Q: The target is the flagellar basal body rod protein FlgB, from unclassified Lentisphaerota.

Target sequence: MALEGLIFDEGSALNNKLLELSMENQRVIANNLANADTPGYVRFKLDYQKKLASALESGDNKSIGDVKGKLVKDESGNMKLDGNNITVATEMTEMMQNSVLYSLLARSFTTRINILKSAITGTR

Starting minibinder: MKEEKEEVIALLERLKEAAEKLIEVVEKEEKNGGNKKYAEKKIKALKEMYELFSEYLDRFENGDFNEETLKEFLAKFLKIMAKLK

A: All structures and binding effects here are computed, and none is measured.

Q: What do the binder swaps E29F and F65N do?

A: They are predicted to impair binding. E29, in helix 1, rests against target A89 and hydrogen-bonds to its backbone, which phenylalanine's side chain cannot do. F65 is a loop residue with no lasting target contact. The mutant has no reliable placement, so the cause is unclear.

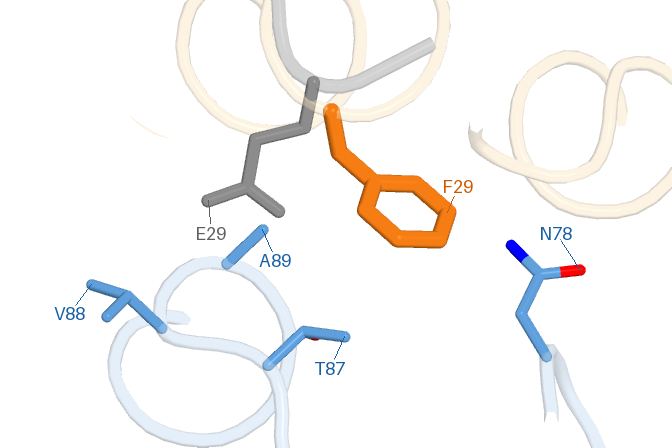
E29F, overlaid on the parent's pose, near target N78, T87, V88 and A89, with the old side chain gray, the new one orange and target residues blue. In every panel, a dashed line is a polar contact in that particular model; the description keeps to bonds found in a majority of the models.

Q: What about Y38M with K85L?

A: Predicted affinity is lower. Y38, in helix 2, lies against target G77, while the terminal K85 holds target K45 through a backbone hydrogen bond and forms a salt bridge with E94. Leucine may suit those polar surroundings poorly, but the mutant's pose is uncertain.

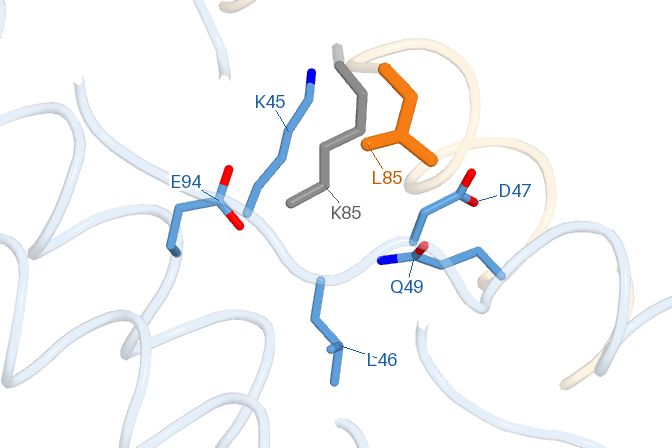
K85L beside target K45, D47, Q49 and E94.

Q: And A75I, in helix 3?

A: It is predicted to boost binding greatly. Alanine only grazes target A53, L56 and E57, whereas isoleucine packs against L56 and E57. The larger hydrophobic side chain probably fills spare room at the interface. This mutant becomes the parent sequence.

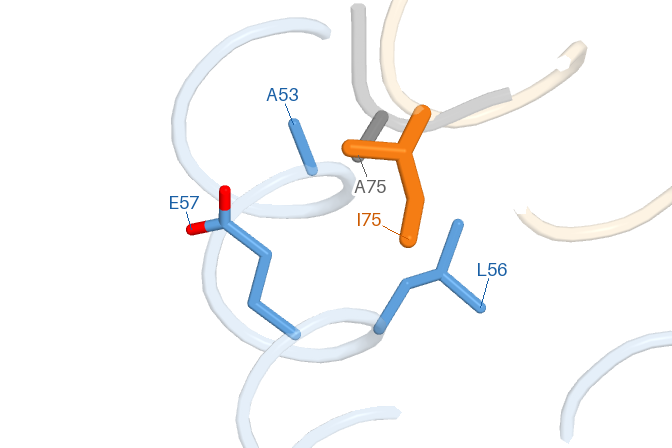
A75I beside target A53, L56 and E57.

Q: How do E4Q and R14E fare, both in helix 1?

A: Predicted affinity is essentially unchanged, so the parent sequence stays. Position 4 trades a faint touch on target R107 and T111 for one on L6 and I7. Position 14 has no steady partner with either charge. Binder K71 gains contact with target F8, to no evident benefit.

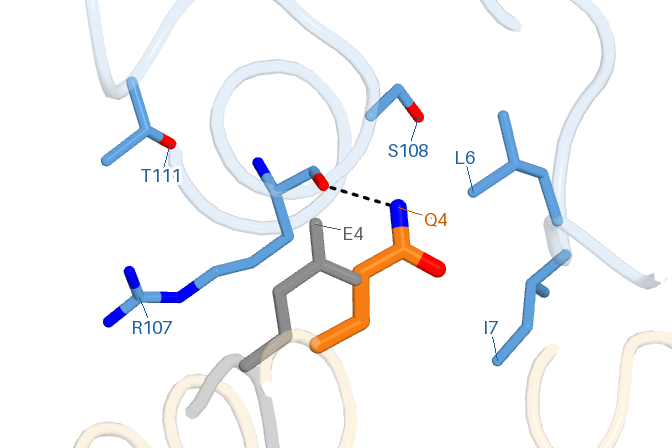
E4Q with target L6, I7, R107 and T111.

Q: What happens with F73Y and K79I, in helix 3?

A: The pair is predicted to impair binding severely. In the parent sequence, F73 sits against target V100 and L104, and K79 forms a salt bridge with target E57. The swaps add a hydroxyl and remove a charge, but without a trustworthy pose, neither can be singled out.

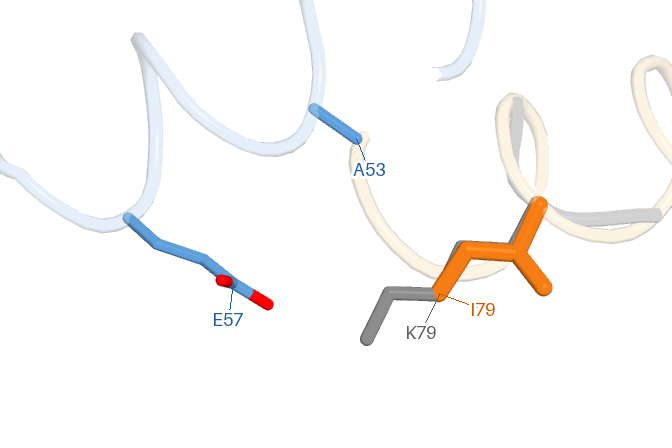
K79I near target A53 and E57.

Q: And L78E alone?

A: Predicted affinity is far lower. L78, in helix 3, nestles against target Q49, L52 and A53. The mutant has no dependable pose, but burying a carboxylate in this largely nonpolar spot would probably cost more than it returns.

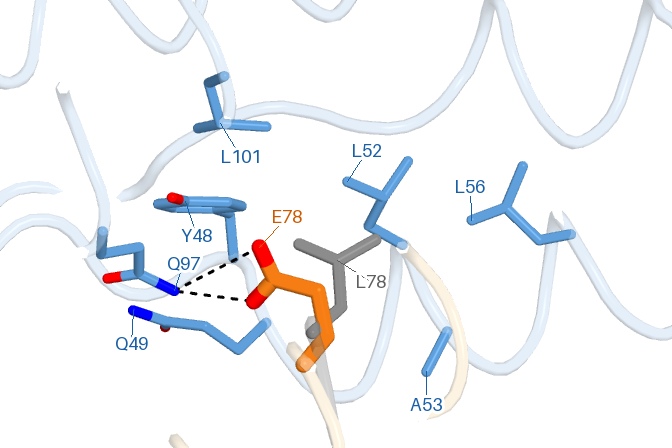
L78E among target Y48, Q49, L52 and A53.

Q: What of L74V with A82E, on the same helix?

A: They are predicted to diminish binding. L74 reaches target L14, L18 and L56, while the shorter valine reaches only L56. E82 keeps alanine's contact with target K50 but brings its negative charge close to D47. Lost packing, repulsion or both could be responsible.

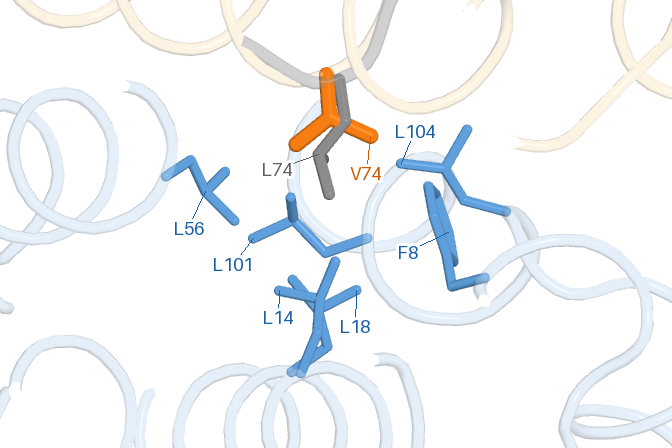
L74V facing target L14, L18 and L56.

Q: How about E4Q, E7D and K85N together?

A: This mutant is predicted to improve binding and becomes the parent sequence. Q4 now hydrogen-bonds to the backbone of target L6 and lies against I7. The shorter D7 gives up the salt bridge with target R107. N85 keeps the backbone bond to target K45 and adds hydrogen bonds to Q49 and the L46 backbone, while binder K71 meets target L56. Neutral amides seem to suit both ends of the binder, though no swap is isolated.

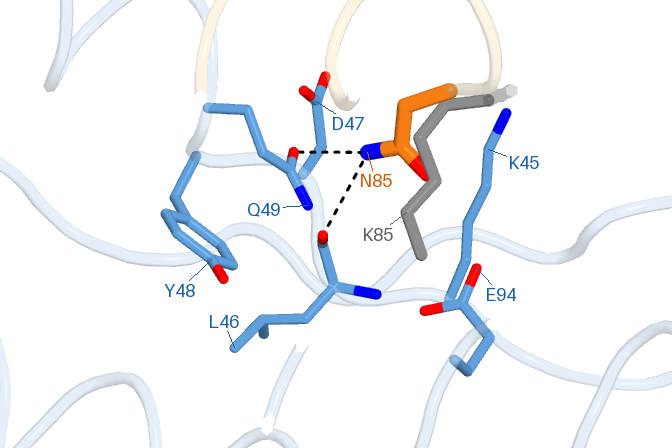
K85N with target K45, L46, D47 and Q49.

Q: What do D7S and E29P do?

A: Predicted affinity is much lower. Position 7 loses its faint touch on target R107, and position 29 loses its packing and hydrogen bond at A89. Binder V25, N35 and Y38 also lose contacts, with target A89, N78 and T90 respectively. Proline may distort the end of helix 1 and unsettle the following loop.

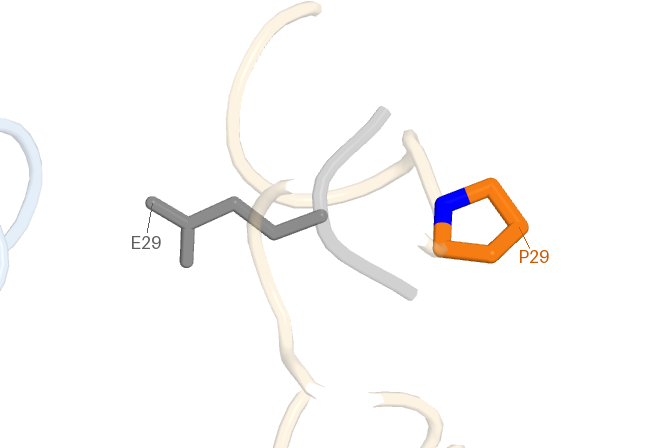
E29P, with the old binder overlaid on the new pose and no target residue near enough to show.

Q: And F73Y paired with K79S?

A: Predicted binding holds about level, and the parent sequence stays. Tyrosine preserves the packing on target V100 and L104, serine drops the E57 salt bridge, and binder A18 gains contact with target M96. The bridge therefore looks dispensable. This casts suspicion on isoleucine in the earlier F73Y and K79I mutant, although its parent sequence was different.

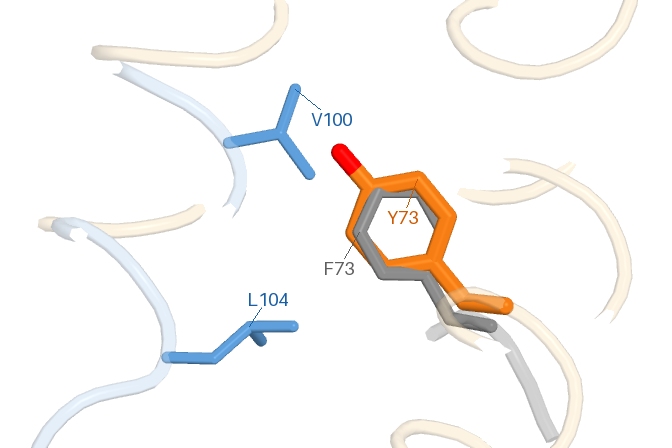
F73Y against target V100 and L104.

Q: What comes of Y38E, F73M and I75A?

A: Together they are predicted to diminish binding sharply. Y38 packs against target S76 and G77 and hydrogen-bonds to T90, but glutamate merely brushes G77. M73 loses hold of target V100 and L104, and A75 keeps L56 but not E57. Binder L15 and N35 lose contacts too, and R14 nears the like-charged target R107. Undoing A75I probably contributes, as may losing the aromatic rings.

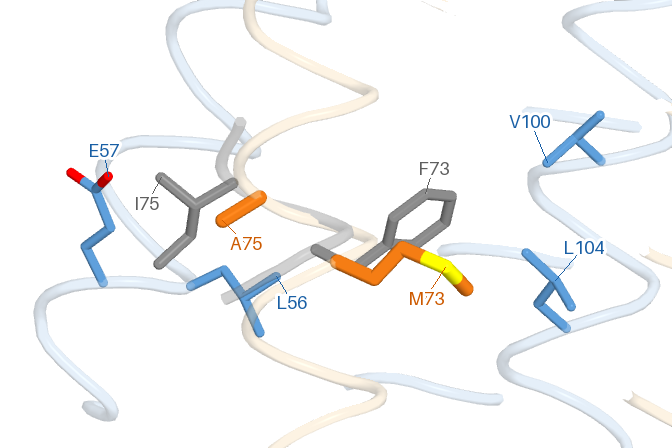
I75A and F73M with target L56, E57, V100 and L104.

Q: What about Q4N with L11Y, in helix 1?

A: There is little change in predicted affinity, so neither is kept. The shorter N4 lets go of target L6 and I7, but binder E67 picks up those residues, perhaps compensating. Y11 rests on target S103 as leucine does, and binder K71 leaves target L56.

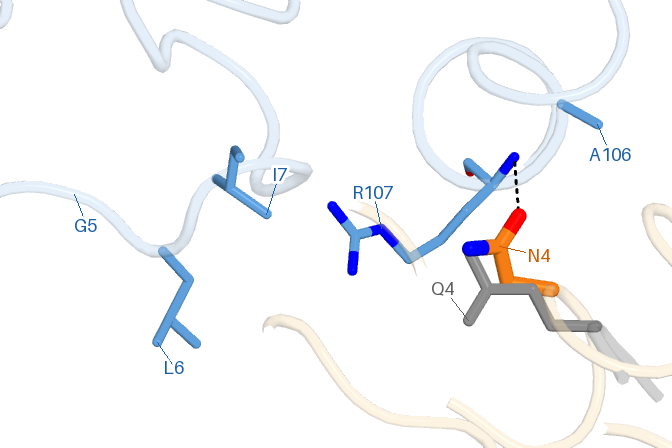
Q4N near target G5, L6 and I7.

Q: And L15F with V26W, also in helix 1?

A: Predicted affinity is higher, making this the parent sequence. F15 keeps leucine's contacts with target M96 and V100 and extends to S99 and S103. V26 hardly reaches target A89, whereas tryptophan covers A89 and T90 and hydrogen-bonds to T93. Binder Q4 and N85 gain hydrogen bonds to target I7 and D47, while E29 loses its bond to A89. The broad rings plausibly cover this target helix better, though their separate contributions are unknown.

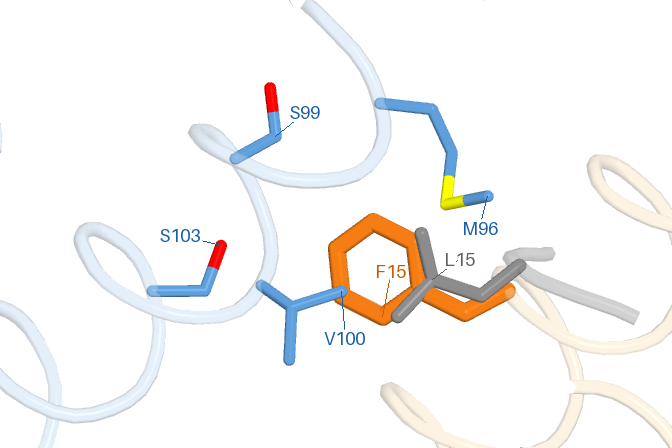
L15F against target M96, S99, V100 and S103.

Q: How do N35D and L46R fare?

A: They are predicted to impair binding. N35, in the loop after helix 1, makes a backbone hydrogen bond to target N78, which aspartate only skims. In helix 2, L46 grazes target T93 and M96, and arginine only T93. The binder shifts, with Y38 gaining a hydrogen bond to target S76 and Q4 losing contacts at G5, L6 and I7. The new charges may disturb the fit.

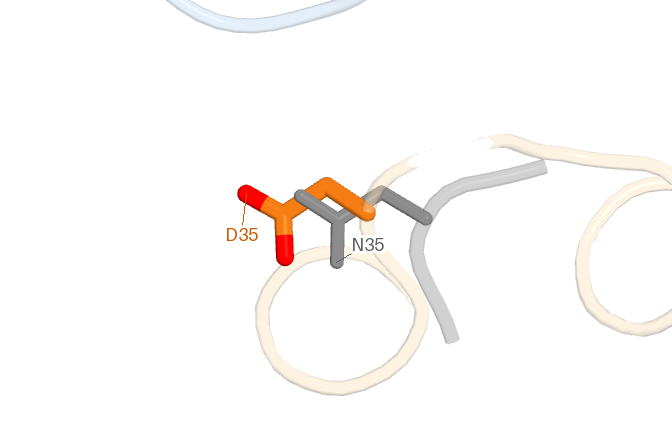
N35D, with the old binder overlaid on the new pose and no target residue within drawing range.

Q: What about Y38N and M81R?

A: Predicted affinity is lower. N38 retains target G77 but loses S76 and the T90 hydrogen bond. M81, in helix 3, packs against target Q49, Q97 and L101; arginine gives up L101 and hydrogen-bonds to Y48. Binder Q4 again loses contacts. The new bond apparently cannot repay these losses.

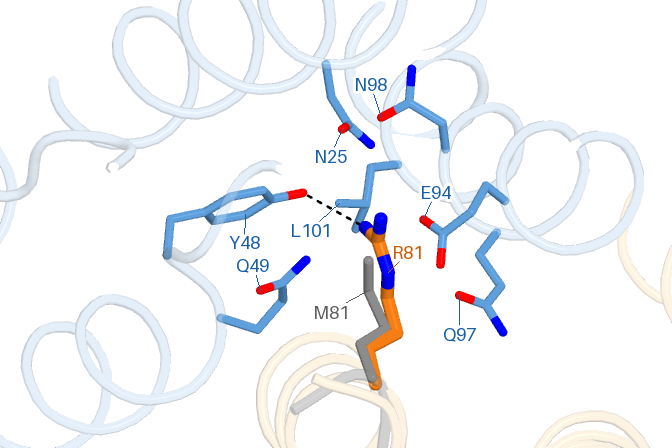
M81R among target Y48, Q49, Q97 and L101.

Q: And K79P with M81W?

A: The mutant is predicted to diminish binding drastically and has no credible pose. K79 normally contacts target A53 and E57. Since serine is tolerated there, the lost charge is an unlikely explanation. Proline may kink helix 3, or tryptophan may overcrowd methionine's place beside target Q49, Q97 and L101.

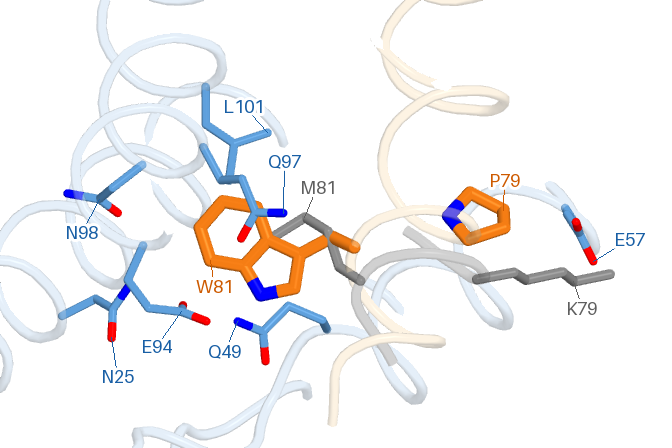
M81W and K79P with target Q49, E57, Q97 and L101.

Q: Which design is best overall?

A: The one carrying E4Q, E7D, L15F, V26W, A75I and K85N. Its predicted affinity is far higher than the starting design's, and its interface is confidently modelled.

Final sequence: MKEQKEDVIALLERFKEAAEKLIEVWEKEEKNGGNKKYAEKKIKALKEMYELFSEYLDRFENGDFNEETLKEFLIKFLKIMAKLN

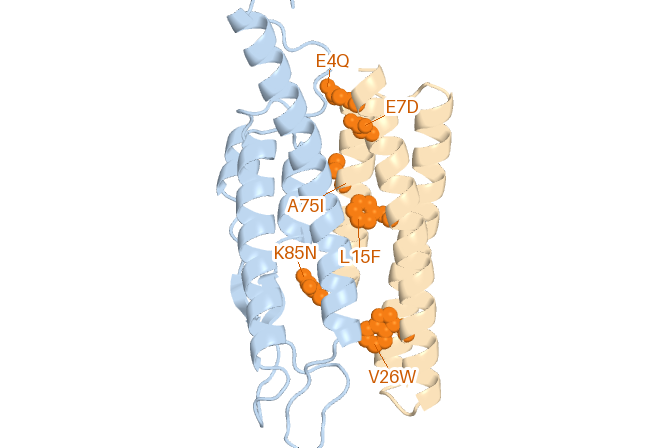
The final complex, with the target pale blue, the binder pale orange and side chains changed from the start as orange spheres.

Q: What does this target want from a binder?

A: The predictions favor a hydrophobic face on binder helix 3: L74 against target L14, L18 and L56, I75 against L56 and E57, L78 against Q49, L52 and A53, and F77 and M81 against Q97 and L101. Positions 75 and 78 have the clearest evidence, because each is changed alone.

With less certainty, they favor aromatics at binder 15 and 73 near target V100, and at 26 and 38 near T90. Amides at binder 4, 35 and 85 suit the polar edges, while the salt bridges to target R107 and E57 appear optional. The predictions argue against a charge at binder 78 and, from combined swaps only, against prolines in the helices, smaller side chains at 38 or 74, and arginine or tryptophan at 81.